# Designing a nanobody against a DUF1579 domain-containing protein

Target, a DUF1579 domain-containing protein from the Terrabacteria group: MAETIDEAREAAATTQAPTRNPGLKALEKLVGTWKVSGETKGQLVYEWMEGGFFLIARGDTEQGGKRTKHIEIIGYDHEAGAEPANVLTSRLYTDQGDTLSYTHEVDDKGVTSWFGAKGSPAAFRARWIDDDTLSGAWEWPGGGYTLTLSRIKPSGAR

Starting nanobody, numbered sequentially along the chain: DVQLVESGGGLVNPGGSLRLSCAASGRISSDYLMGWFRQAPGKEREFVVAITWDGSAFDAVSLEGRFTISRDNAKNTVYLQINSLRPEDTAVYYCASINSKKFNLISMRRYVDYWGQGTLVTVSS

Every structure and effect described here comes from a computer prediction, not a measurement.

## L105W/S107G/Y111F

With these CDR3 edits, the variant is predicted to bind much more weakly than the starting design, which remains the reference. Trp105 lies against the same target residues as the leucine did: Phe115, Ala122, Trp138 and Trp140. Gly107 gives up serine's hydrogen bond to target Asp98, and Phe111 lacks tyrosine's bond to the target Gln63 backbone. Binder Asn104 also loses its bond to target Tyr145. These polar losses may contribute, but no single edit can be blamed.

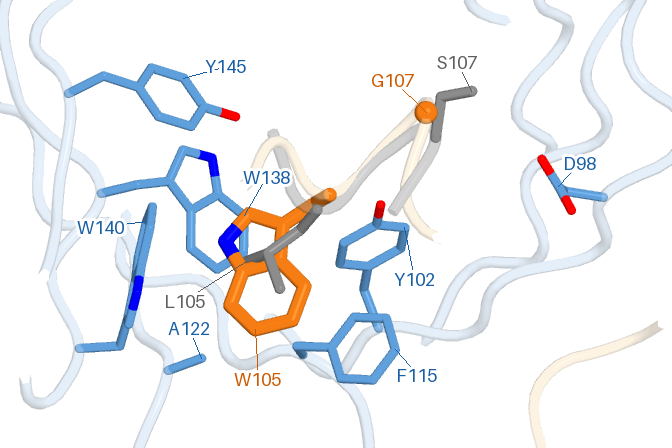
L105W and S107G near target Asp98, Phe115, Trp138 and Trp140, with old side chains gray, new ones orange and target residues blue. The close-ups each come from a single predicted structure, whose polar contacts are dashed; the text follows the consensus of the predictions, so the two can differ.

## D59T/F103Y/S107R

The calculation strongly disfavors this variant and cannot place it reliably on the target. In the reference, CDR2 Asp59 only grazes target Phe115, Phe103 rests on target Trp140, and Ser107 bonds to target Asp98. Arginine might seem a natural partner for that aspartate, but could be too long for the space.

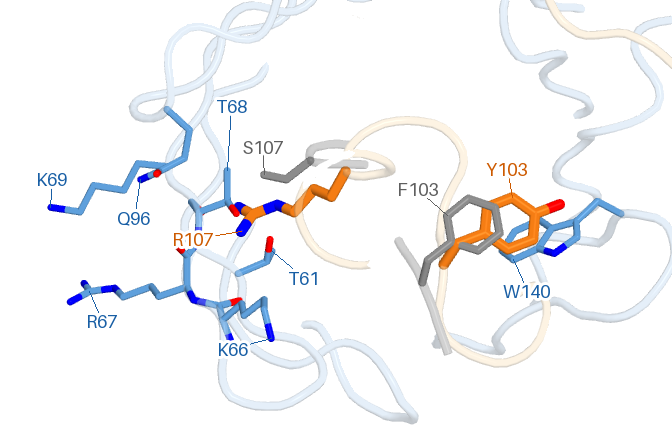
S107R and F103Y laid onto the reference pose, near target Lys66, Thr68, Gln96 and Trp140.

## N104S/R109K/Y111F

Predicted binding is improved, and this variant becomes the reference. Ser104 still touches target Gln63, although asparagine's hydrogen bonds to it and to target Tyr145 are gone. Lys109 keeps arginine's salt bridge to target Asp98 and its bond to the Gln96 backbone, and now packs against both residues. Phe111 lies against target Gly64 and Lys66.

With tyrosine's hydroxyl gone, the backbone of binder Phe103 now bonds to target Gln63, while binder Ser107 lets go of Asp98. The gain may reflect a better seating of the whole loop.

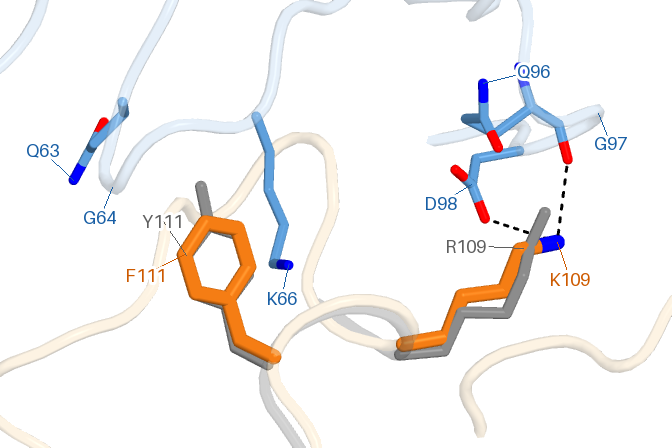
R109K and Y111F beside target Gln63, Lys66, Gln96 and Asp98.

## S100L/L105V

This pair ranks lower than the reference. Leu100 leans on target Trp140 but lacks serine's hydrogen bonds to that residue and to the Gly142 backbone. Val105 still touches target Trp138 and bonds through its backbone, yet no longer reaches Phe115 or Trp140. A shorter side chain probably leaves this aromatic patch underfilled, though either edit could be responsible.

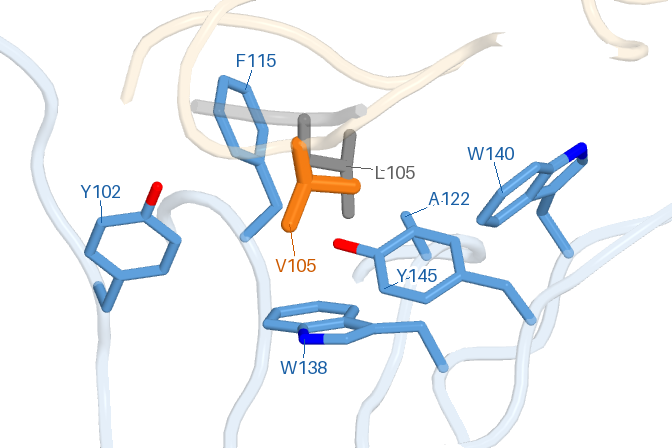
L105V among target Phe115, Trp138, Trp140 and Tyr145.

## S107I/M108F/F111L

These edits are predicted to be very damaging. Ile107 meets target Lys66 and Thr68, and Phe108 meets target Leu100 and Phe115, where the old side chains made only glancing contact. Leu111 keeps target Lys66 but loses Gly64. Meanwhile, the bonds from binder Ser100 to target Gly142 and from binder Phe103 to target Gln63 disappear. The added bulk may gain local contact at the expense of the loop's overall fit.

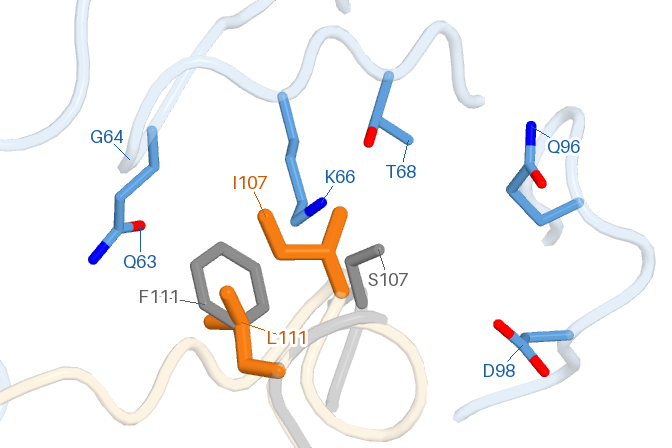
S107I and F111L near target Gly64, Lys66 and Thr68.

## L105I/I106L/F111Q

Predicted binding is greatly reduced. Ile105 retains the aromatic contacts but not leucine's backbone bond to target Tyr145. Leu106 touches only target Leu92, whereas isoleucine also reached Thr68 and Leu100. Gln111 merely brushes target Gln63 and Lys66, in place of the ring's packing on Gly64 and Lys66. Swapping leucine and isoleucine preserves size but moves the branch point, which may matter on a closely fitted surface.

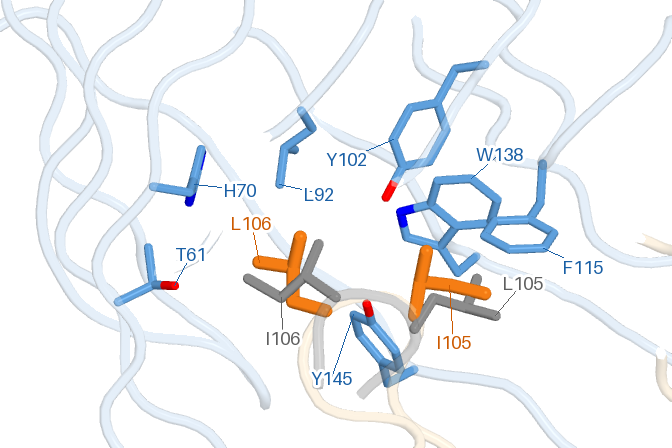
L105I and I106L near target His70, Leu92, Phe115 and Trp138.

## D54P/R110K

The variant ranks far below the reference. In CDR2, Pro54 largely loses aspartate's contact with target Pro141. Lys110 preserves arginine's packing on target Lys66 and Gln96 and its bond to the Arg67 backbone, but not the bond to Thr68. Arginine's branched tip can bond in several directions, so charge alone may be insufficient here. Proline could also distort CDR2.

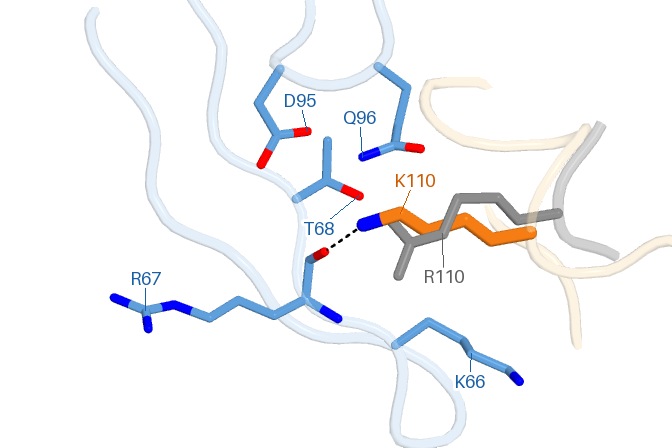
R110K beside target Lys66, Arg67, Thr68 and Gln96.

## S100N/M108A

This combination is predicted to bind much more weakly. Asn100 bonds to target Trp140 and the Gly142 backbone, as serine did, and adds a bond to the Pro141 backbone. Ala108 loses methionine's faint contact with target Phe115, and binder Asp54 leaves target Pro141. The contacts do not readily explain so large a drop.

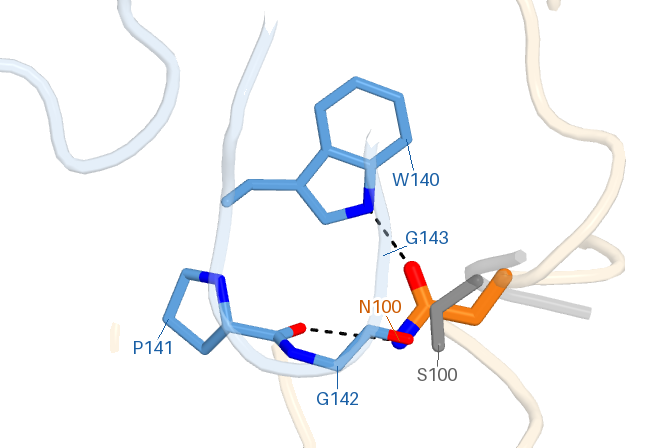
S100N beside target Trp140, Pro141 and Gly142.

## S104P/L105R

The calculation strongly disfavors these edits and yields no trustworthy complex. In the reference, Ser104 touches target Gln63, and Leu105 sits among target Phe115, Trp138 and Trp140. Proline restricts the backbone, while arginine brings a charge to a hydrophobic patch. Either could unseat CDR3.

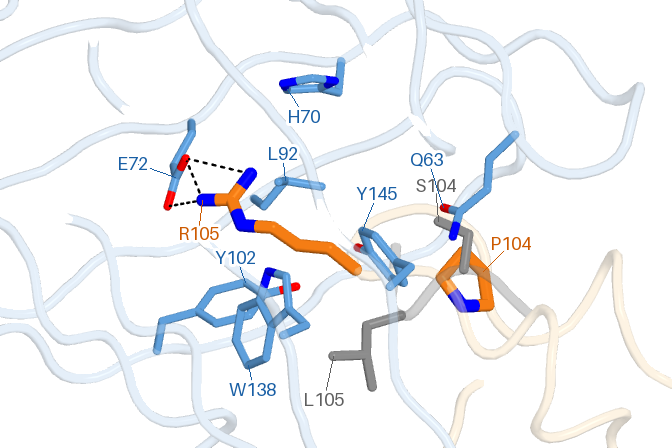
L105R and S104P near target Gln63, Tyr102, Trp138 and Tyr145.

## K109S/F111L

Predicted binding falls sharply, and the binder's placement becomes uncertain. Serine cannot replace Lys109's salt bridge to target Asp98 and is probably too short to pack along Gln96. Leucine removes the flat ring that Phe111 lays against target Gly64 and Lys66. Both variants containing F111L fare poorly, though neither isolates it.

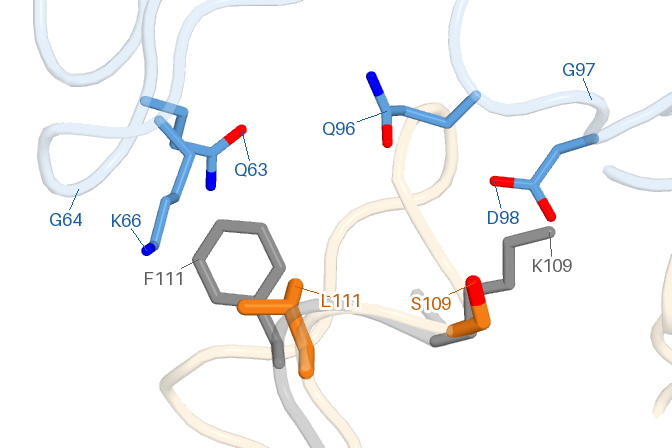
K109S and F111L near target Gly64, Lys66, Gln96 and Asp98.

## S56Q/S104I

This pair is predicted to be highly damaging. In CDR2, Gln56 touches target Pro121 just as serine did. Ile104 keeps target Gln63 and adds Tyr145, but its neighbors suffer: binder Phe103 loses its backbone bond to Gln63, and binder Leu105 loses target Trp140. A branched side chain at 104 may push the adjoining residues out of place.

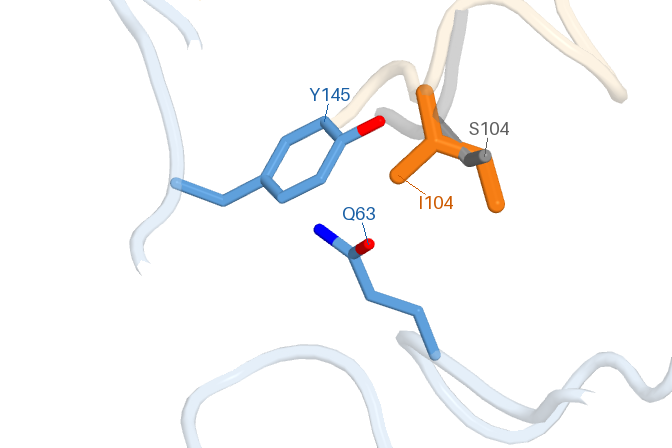
S104I beside target Gln63 and Tyr145.

## F103M/L105W

The variant is predicted to bind more tightly and becomes the new reference. Met103 preserves phenylalanine's packing on target Trp140 and its backbone bond to Gln63. Trp105 keeps leucine's contacts, extends to target Ala122 and Tyr145, and adds a backbone bond to target Tyr102. CDR2 also shifts, with binder Phe58 reaching target Trp140.

The broad indole ring plausibly suits this aromatic patch. Yet L105W also appears in the poorly ranked first variant, so any benefit seems to depend on its surroundings, perhaps including the flexible Met103.

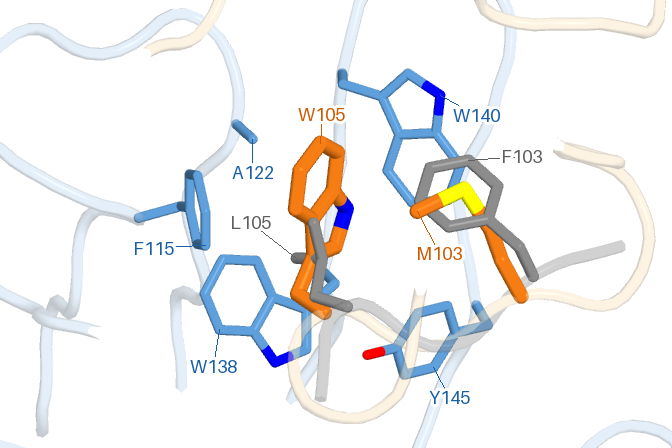
L105W and F103M with target Phe115, Ala122, Trp138, Trp140 and Tyr145.

## K102T/S107G

Predicted binding is improved, and both edits pass into the reference. Binder Thr102, like the lysine before it, only skims target Gln63 and Gly64. Gly107 gives up the bond that serine makes to target Thr68 in the preceding design, and lightly approaches target Leu92, Thr94, Asp98, Leu100 and Tyr102. Binder Ser104 now bonds to target Tyr145, Ile106 reaches target Tyr102, and the Met108 backbone bonds to target Asp98, although Lys109 loses its salt bridge.

Glycine may let the loop settle closer, but the effect of K102T cannot be separated. The reference now contains every edit of the first variant, so edits that rank poorly in one background can be favored in another.

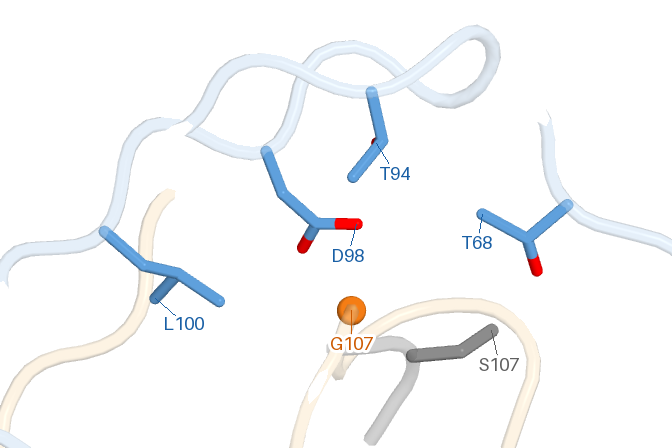
S107G near target Thr68, Thr94, Asp98 and Leu100.

## T52Y/S104L

This variant ranks far lower, with no dependable binding geometry. In the reference, CDR2 Thr52 touches target Pro141, while Ser104 touches target Gln63 and bonds to Tyr145. Both replacements are larger, and leucine cannot make serine's side-chain bond. As with S104I, crowding is a plausible cause.

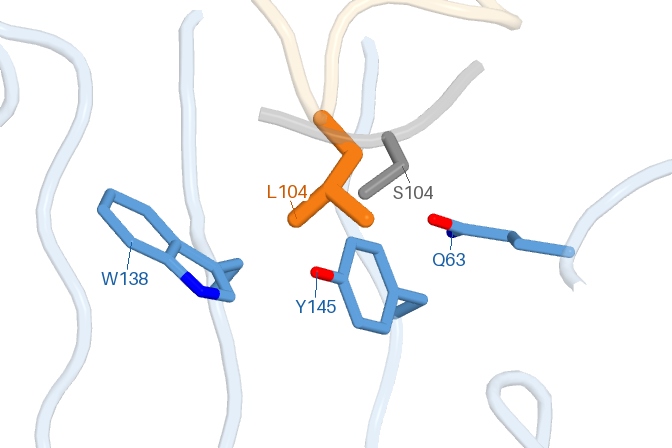
S104L near target Gln63, Trp138 and Tyr145.

## W105L/I106F

The calculation weighs heavily against this pair and finds no convincing pose. Leucine shrinks the surface that Trp105 offers to target Phe115, Ala122, Trp138 and Trp140. Phenylalanine may not fit where Ile106 meets target His70, Leu92 and Tyr102. Because earlier references accommodate Leu105, suspicion falls more on Phe106, although the background has changed.

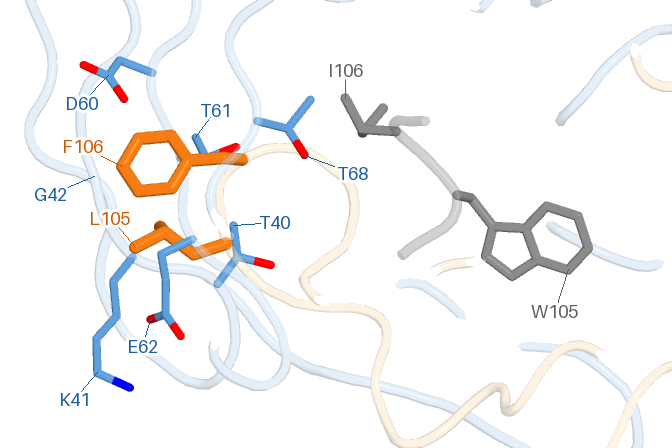
W105L and I106F laid onto the reference pose, with target Thr40, Asp60, Thr61 and Thr68.

## S56T/F111M

These edits are predicted to be severely damaging, leaving the complex poorly defined. Threonine adds a methyl group where CDR2 Ser56 meets target Pro121 and Pro141. Methionine replaces the Phe111 ring that rests on target Gln63 and Lys66. Every variant with a nonaromatic residue at 111 ranks far lower, which suggests that the ring matters, though each carries other edits.

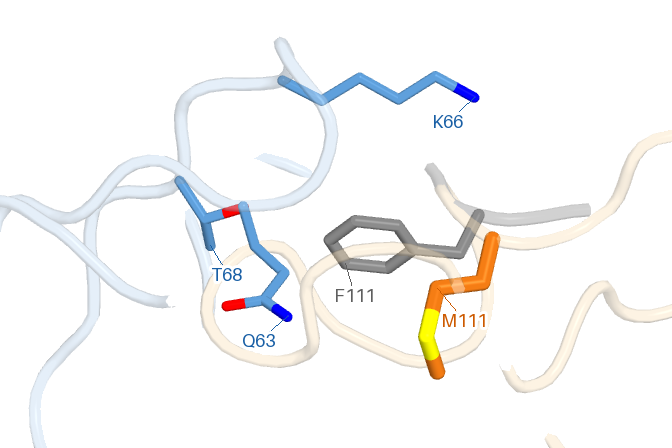
F111M laid onto the reference pose, beside target Gln63, Lys66 and Thr68.

## S100V/I106V

Predicted binding is much weaker, and no reliable pose emerges. Val100 has no hydroxyl to continue serine's bond to the target Gly142 backbone. Val106 is a carbon smaller than the isoleucine that touches target His70, Leu92 and Tyr102. Either small change may loosen an anchor of CDR3.

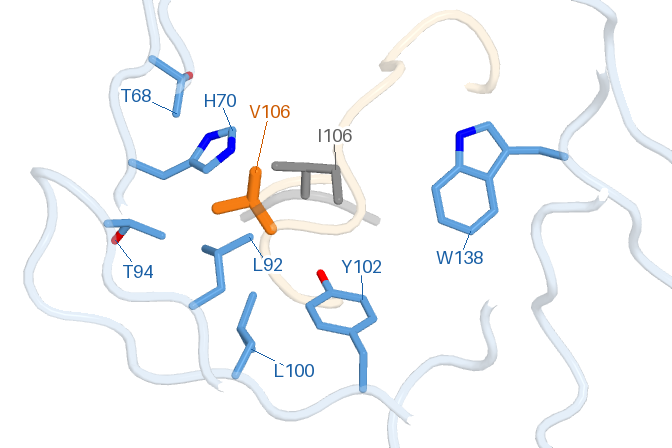
I106V among target His70, Leu92, Leu100 and Tyr102.

## What this target wants from a binder

The best design carries K102T/F103M/N104S/L105W/S107G/R109K/Y111F. It ranks far above the start, and its interface is predicted with confidence.

Final sequence: DVQLVESGGGLVNPGGSLRLSCAASGRISSDYLMGWFRQAPGKEREFVVAITWDGSAFDAVSLEGRFTISRDNAKNTVYLQINSLRPEDTAVYYCASINSKTMSWIGMKRFVDYWGQGTLVTVSS

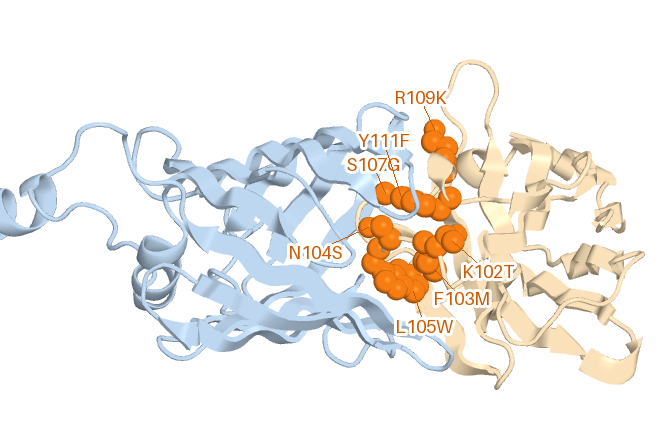
The final complex, with the target pale blue, the binder pale orange and side chains that differ from the start as orange spheres.

The predictions favor a CDR3 with a hydrophobic center. Binder Trp105 covers target Phe115, Ala122, Trp138 and Trp140, while its backbone bonds to target Tyr102 and Tyr145. Met103 adds packing on target Trp140, Ile106 fits against target His70, Leu92 and Tyr102, and Met108 reaches target Leu100 and Phe115. Outside this loop, binder Phe47 and Phe58 also rest on target Phe115, and the small Thr52 and Ser56 meet target Pro141.

Around this center, the calculation prefers small binder residues: serine at 100 and 104, bonding to target Gly142 and Tyr145, and glycine at 107. Further along, it favors Lys109 beside target Gln96 and Asp98, Arg110 bonding to the target Arg67 backbone and forming a salt bridge with Asp95, and an aromatic ring at 111 against target Gln63 and Lys66.

The predictions argue against bulky side chains at binder positions 104 and 107, a charged or short one at 105, loss of the ring at 111, and even conservative replacements of Ser100, Ile106 or Arg110. All these preferences are inferred from combined edits, so each is best judged together with the rest of the loop.